The target is a MobC family plasmid mobilization relaxosome protein from Acetobacteraceae.

Target sequence: MTGTRKTYNAHIRLTRQEHERIAAASGGNMSRWFRAVALDAMANGGPHLHADMLDIRNQLAALGNNLNQLARRVNAGEAVTGLQEATDEVRATALRVTKVLRKVR

Starting minibinder: SIIKIIKANAKLLIAIAEKIIKKAKANKDGDEKEKEKLKKEIDEMQKAHDKLLNIDDSYSDEEIEALLEEYDKLVKQ

Folding the sequences together gives this model.
């Protein structure tokens, strides 16, 4: 069937530097390159999901810093009030991350 | 991919938190052998956490998969 042809256009405005880099990477066929990248991104959750993953990565970094501080105090032999609560917060955050990631596959 | 890295990092943080609790118990019990073992395990996992946070585009897919497999073993120890 001829209905599988590409019949819709999109217009993308680029800076000169963006154009030069993408033209080089695409081997001169920018339309094919953009379509492939967009379809691959959609299969992996799209650009919005990528931004969400970076936010999650930043939250994990902050939790890691908190755990580092707790580990230092525990390694020094200190009794750390609230250690279980801090650990539970880490588990809750990790579970929320796992939930989000199940939806992406 | 970034999804696999985030999953591995979340697993590491859970394992670190569990080891810190065990370390605090070992401190309280005066179990010097367990204290030293847990300190080493926590240090290894903290390094793995830092490594996963700092993965950039210089890493090949094969290198990333090898790291993920290695760190999965740390979580399971």
């Amino acid at each position: 069937m001829t209905g599988t042809r590409k019949t819709y256009n999109a217009h993308i405005r680029l800076t000169r530097q963006e154009h030069e880099r993408i033209a080089a990477a695409s081997g001169g066929n920018m339309s094919r390159w953009f379509r492939a990248v967009a379809l691959d991104a959609m299969a992996n959750g799209g650009p919005h999901l990528h931004a969400d993953m970076l936010d999650i990565r930043n939250q994990l970094a902050a939790l890691g810093n908190n755990l580092n501080q707790l580990a230092r105090r525990v390694n020094a032999g200190e009794a750390v009030t609230g250690l279980q609560e801090a650990t539970d917060e880490v588990r809750a955050t990790a579970l929320r991350v796992t939930k989000v990631l199940r939806k992406v596959r | 991919s970034i999804i696999k890295i985030i999953k591995a990092n979340a697993k590491l943080l859970i394992a670190i938190a569990e080891k810190i609790i065990k370390k605090a118990k070992a401190n309280k019990d005066g179990d010097e052998k367990e204290k030293e073992k847990l300190k080493k395990e926590i240090d290894e996992m903290q390094k793995a956490h830092d490594k996963l946070l700092n993965i950039d585009d210089s890493y090949s897919d094969e290198e990333i998969e090898a790291l993920l497999e290695e760190y999965d073993k740390l979580v399971k120890q």

Every structure and binding change here comes from a computer prediction, with nothing measured at the bench.

We begin with I20F. The binder's Ile20, on its first helix, sits against the target's Leu67, Ala71, Val74 and Leu83. Computed binding goes down sharply, and the binder cannot be reliably placed. Probably the ring is too bulky for this hollow.

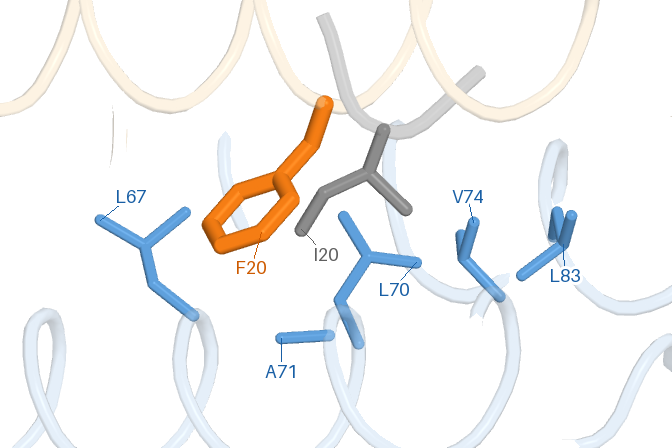
I20F, with the old side chain gray, the new one orange, and target Leu67, Leu70, Ala71, Val74 and Leu83 blue. Throughout, dashed lines are the polar contacts of just the one model drawn; some don't hold up in repeat predictions, and the text doesn't count them.

Next, A10E/I42L. Ala10 rests on target Ala94, while Ile42, on the second helix, grazes target Ala71. The pair is predicted to weaken binding and leaves the placement uncertain. Burying glutamate's charge could be costly, though either mutation may be responsible.

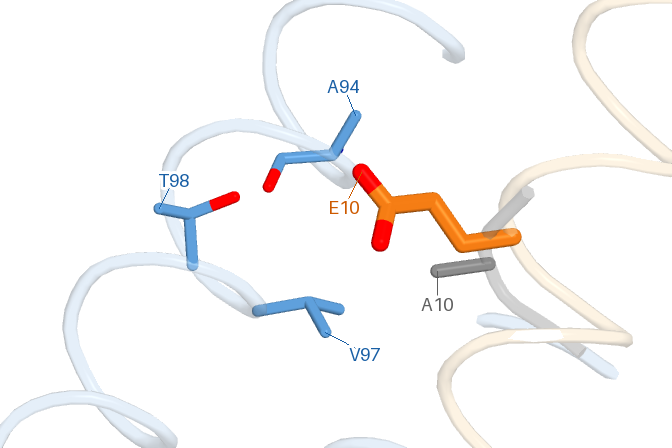
A10E beside target Ala94, Val97 and Thr98.

A24V enlarges a first-helix alanine that brushes target Val74 and Leu83. Computed binding goes down. We get no dependable structure, but room for a branched side chain may be lacking.

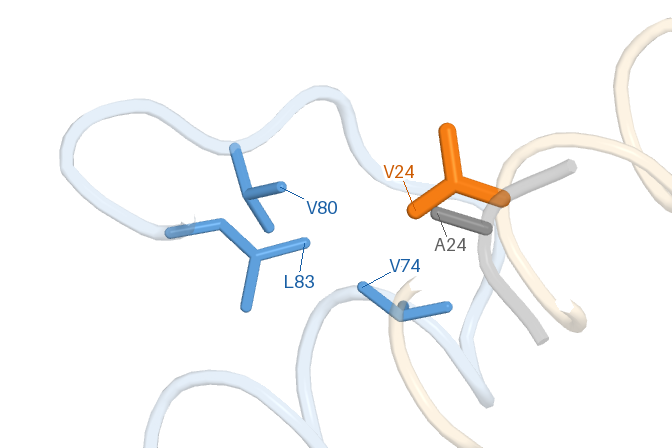
A24V with target Val74, Val80 and Leu83.

Now take A17K/K23T/Q46Y/H49F. On the first helix, Ala17 touches target Leu67 and Lys23 touches target Val74. On the second, Gln46 hydrogen-bonds to target Asn68 and His49 covers target Gly64. Computed binding goes up, so this variant becomes the parent, the design we build on.

Lys17 adds target Thr87, and Thr23 keeps the old contact. Tyr46 lies along target Gly64 and Asn68 with backbone hydrogen bonding, while Phe49 spreads over target Leu60, Ala61 and Gly64. Glycine leaves a flat patch on a helix that plausibly suits rings, but the four mutations share the credit.

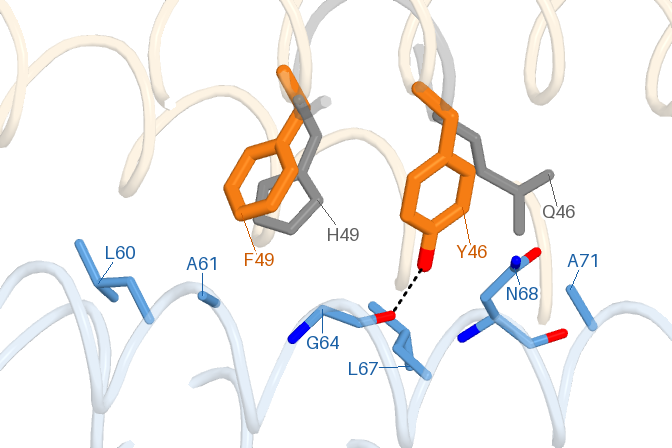
Q46Y and H49F with target Leu60, Ala61, Gly64, Leu67, Asn68 and Ala71.

N54L replaces a second-helix asparagine just within reach of target Arg57. It is predicted to weaken binding. The leucine finds no lasting partner, so this edge may prefer a polar residue.

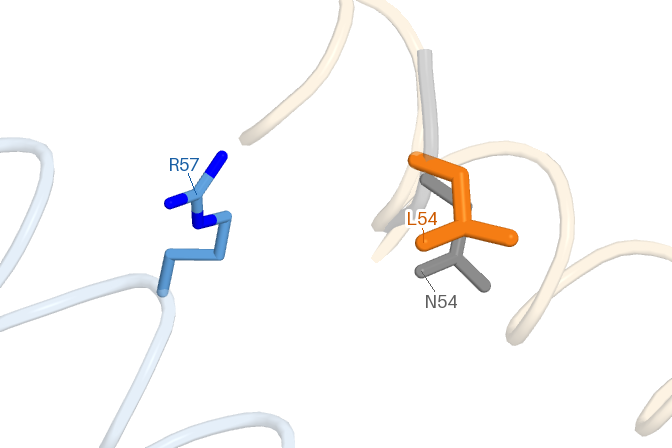
N54L near target Arg57.

In I3N/K35F, first-helix Ile3 starts against target Leu101, and second-helix Lys35 skims target Asn75. Computed binding goes far down, with no trustworthy arrangement of the chains. Losing the hydrophobic contact is a likely cause, although the mutations are not separated.

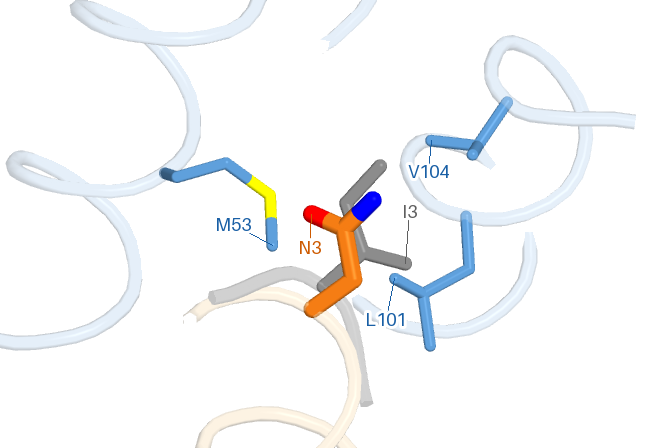
I3N with target Met53, Leu101 and Val104.

What about K39R, where the second-helix lysine lightly meets target Asn75? Computed binding is essentially unchanged. Arginine makes fuller contact with that asparagine to no evident benefit, and the parent keeps lysine.

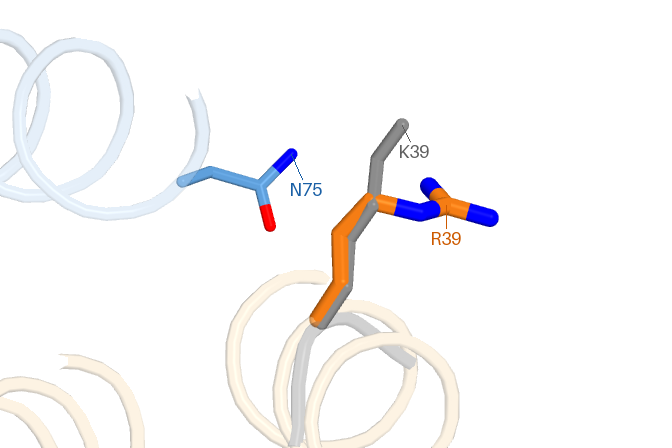
K39R near target Asn75, with the old binder laid onto the new pose.

Consider I2Q/I6S/N27H/Y46W. Both first-helix isoleucines touch target Met53, and Ile6 also meets target Arg57 and Val97. Asn27 hydrogen-bonds to the backbone of target Val74, and Tyr46 engages target Gly64 and Asn68. This variant is predicted to weaken binding greatly, and its position is unresolved. Making two hydrophobic contacts polar could explain that, as could the other changes.

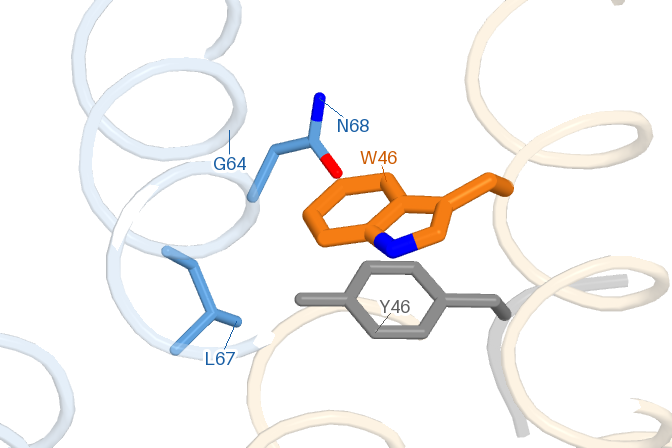
Y46W with target Gly64, Leu67 and Asn68.

N9L changes a first-helix asparagine at the fringe of target Leu60. Computed binding goes up, and we have a new parent. Leu9 settles against that leucine, probably extending the hydrophobic interface. Elsewhere, binder Leu13 takes over from Ile16 against target Leu67, and binder Leu53 loses its backbone hydrogen bond to target Arg57.

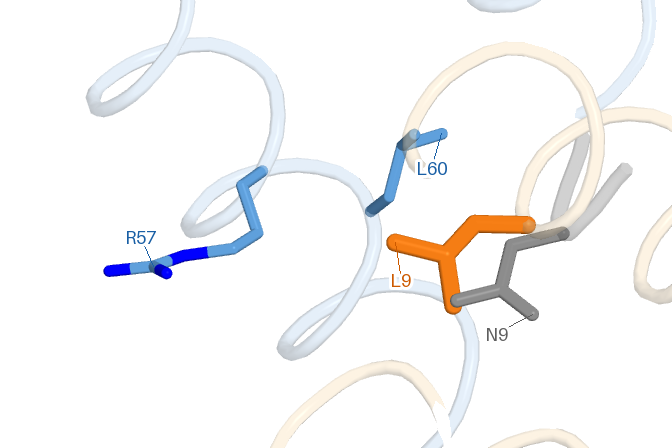
N9L with target Arg57 and Leu60.

F49K swaps out the ring lying over target Ala61 and Gly64. Computed binding goes down steeply, and no reliable complex emerges. A flexible, charged chain is presumably a poor cover for this flat, nonpolar patch.

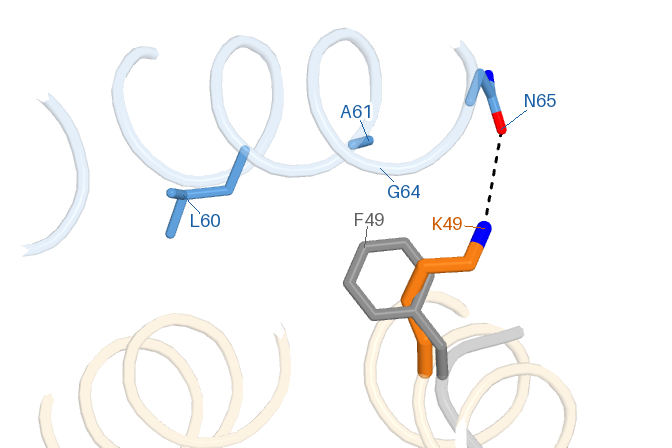
F49K with target Leu60, Ala61, Gly64 and Asn65.

Then comes K17I/Y46F. Lys17 touches target Thr87 but sits near the like charge of target Arg91, and Tyr46 hydrogen-bonds at target Gly64 and Asn68. The pair is predicted to strengthen binding and is carried forward. Ile17 contacts target Leu67 and Thr87, while Phe46 meets target Leu67 and Asn68 without hydrogen bonds. Contacts also shift along the first helix, drawing in target Val90. Relief of repulsion and better nonpolar packing may both contribute.

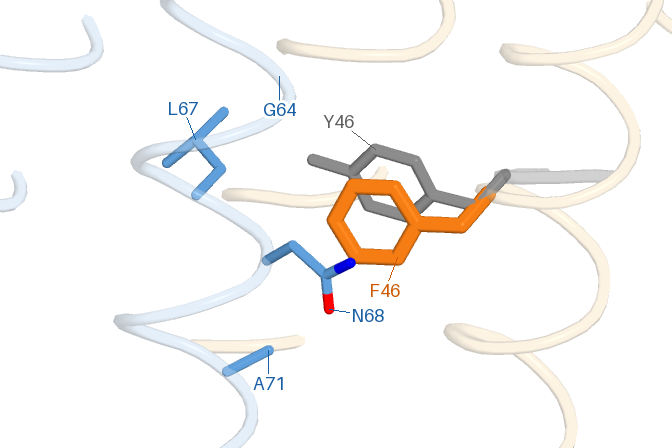
Y46F with target Gly64, Leu67, Asn68 and Ala71.

L13F/I20F puts two rings on the first helix. Leu13 touches target Leu60, Leu67 and Val90; Ile20 touches target Ala71, Val74 and Leu83. Computed binding goes down heavily, leaving no credible placement. I20F alone had a similar effect earlier, so we learn little about Phe13.

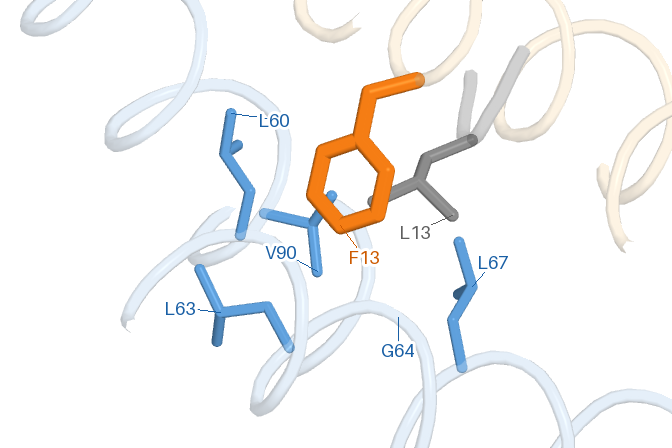
L13F with target Leu60, Leu63, Gly64, Leu67 and Val90.

F49G removes the side chain over target Ala61 and Gly64. It is predicted to weaken binding. Glycine holds no consistent contact, and binder Leu9 loses target Leu60. Together with the lysine variant, this suggests that the ring's coverage matters.

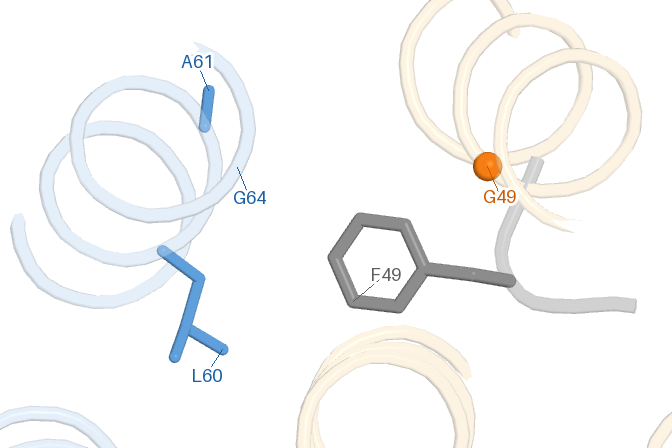
F49G with target Leu60, Ala61 and Gly64.

I6V trims a carbon from a side chain now touching target Met53 and Ile56. Computed binding goes up, and valine joins the parent. It keeps both partners and adds target Arg57. Binder Ile2, Ile3 and Leu13 gain target His50, Met53 and Leu63, respectively. Perhaps the smaller residue lets the helix seat more closely.

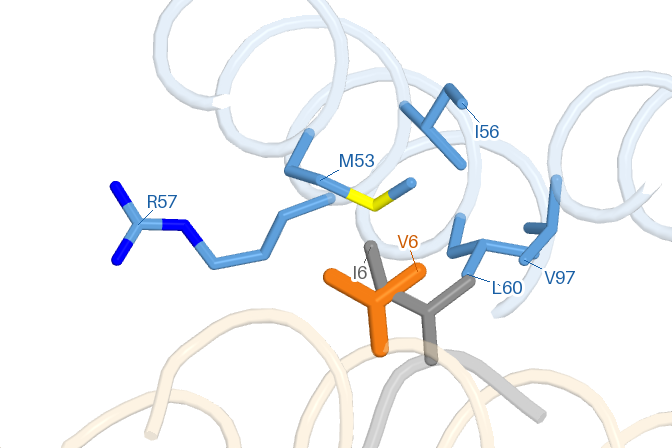
I6V with target Met53, Ile56, Arg57, Leu60 and Val97.

Look now at L9M/I21V/K35S/F46Y. In this parent, Leu9 only grazes target Arg57 and Leu60, Ile21 touches target Leu83, Lys35 brushes target Asn75, and Phe46 covers target Gly64, Leu67 and Asn68. Computed binding goes down. Yet Met9 makes fuller contact, Val21 keeps its partner and Tyr46 restores the hydrogen bonding. Ser35 and binder Thr23 do lose target Asn75, but the contacts offer no clear explanation.

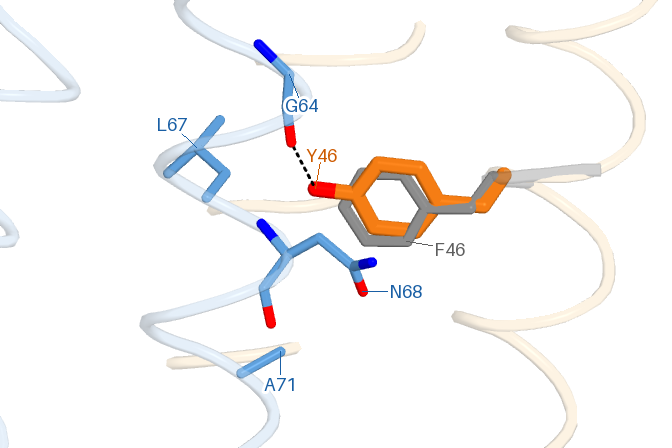
F46Y with target Gly64, Leu67, Asn68 and Ala71.

I20L/N27D/F46I/L53I spans both helices. Ile20 fills its hollow, Asn27 bonds to the backbone of target Val74, Phe46 covers the patch around target Asn68, and Leu53 meets target Arg57 and Ala61. This variant is predicted to weaken binding substantially. Leu20 keeps the same neighbors, but Asp27 loses the hydrogen bond, Ile46 makes only glancing contact and Ile53 lets go of the arginine. These losses probably add up.

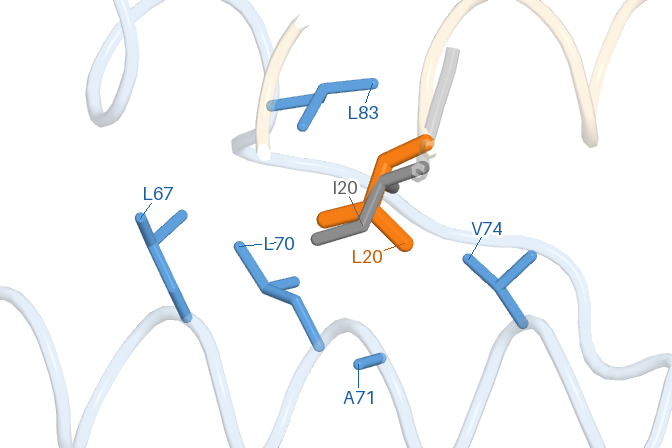
I20L with target Leu67, Leu70, Ala71, Val74 and Leu83.

I17M lengthens the residue against target Leu67, Thr87 and Val90. Computed binding goes down. Methionine trades target Val90 for Leu83 and Ala86, while binder Ile20 loses target Leu83. The longer chain may be displacing its neighbor.

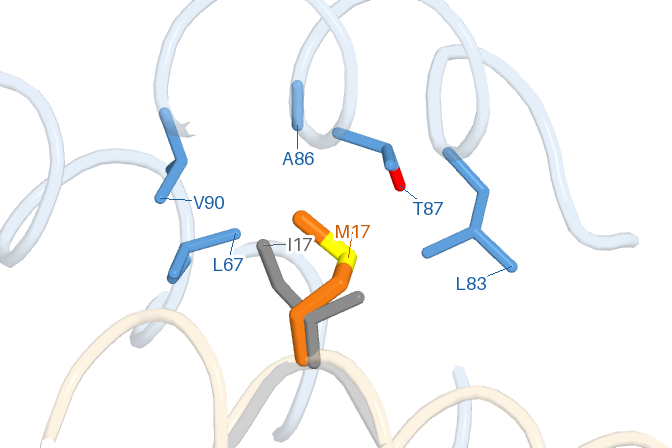
I17M with target Leu67, Leu83, Ala86, Thr87 and Val90.

A10S adds a hydroxyl to the alanine now resting on target Leu60. Computed binding holds about level, and alanine stays. Serine just skims target Leu60, Ala94 and Val97, and seems small enough to be tolerated.

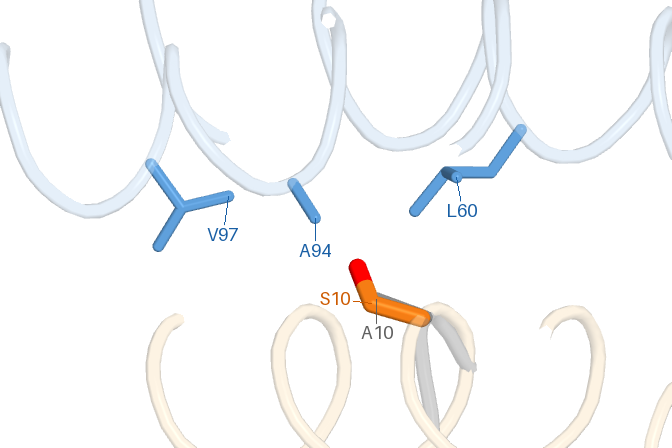
A10S with target Leu60, Ala94 and Val97.

That leaves I6V/N9L/A17I/K23T/Q46F/H49F as the best design, with a confidently modelled interface and computed binding far above the start.

Its sequence: SIIKIVKALAKLLIAIIEKIIKTAKANKDGDEKEKEKLKKEIDEMFKAFDKLLNIDDSYSDEEIEALLEEYDKLVKQ

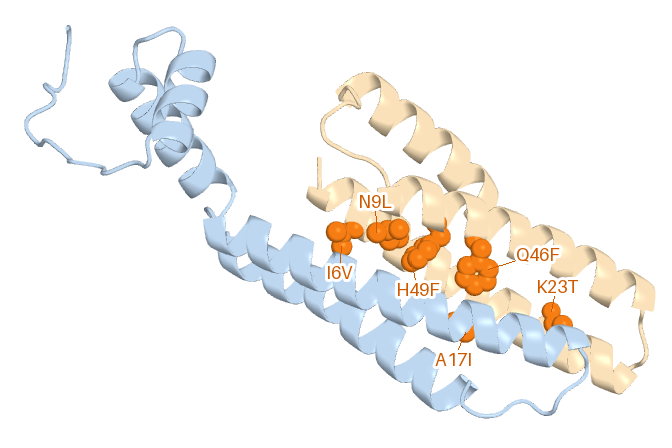
The final complex, with the target pale blue, the binder pale orange and side chains that differ from the start as orange spheres.

So what does this target want? The predictions favor an aliphatic stripe along the binder's first helix: Ile2, Ile3 and a compact Val6 around target Met53, Leu9 and a small residue at position 10 near target Leu60, Leu13 and Ile17 against target Leu67 and Val90, and Ile20 by target Val74 and Leu83. From the second helix, they favor phenylalanines at 46 and 49, covering the surface around target Gly64. At the rim, the best design retains Asn27's hydrogen bond to the target backbone and Leu53 against target Arg57.

They argue against extra bulk at binder positions 20 and 24, methionine at 17, lysine or glycine at 49, and leucine at 54. Less certainly, since those mutations came in groups, they disfavor charge at 10 and polar replacements at 2, 3 and 6. Overall, they favor a close hydrophobic fit, and added hydrogen bonds do not guarantee stronger predicted binding.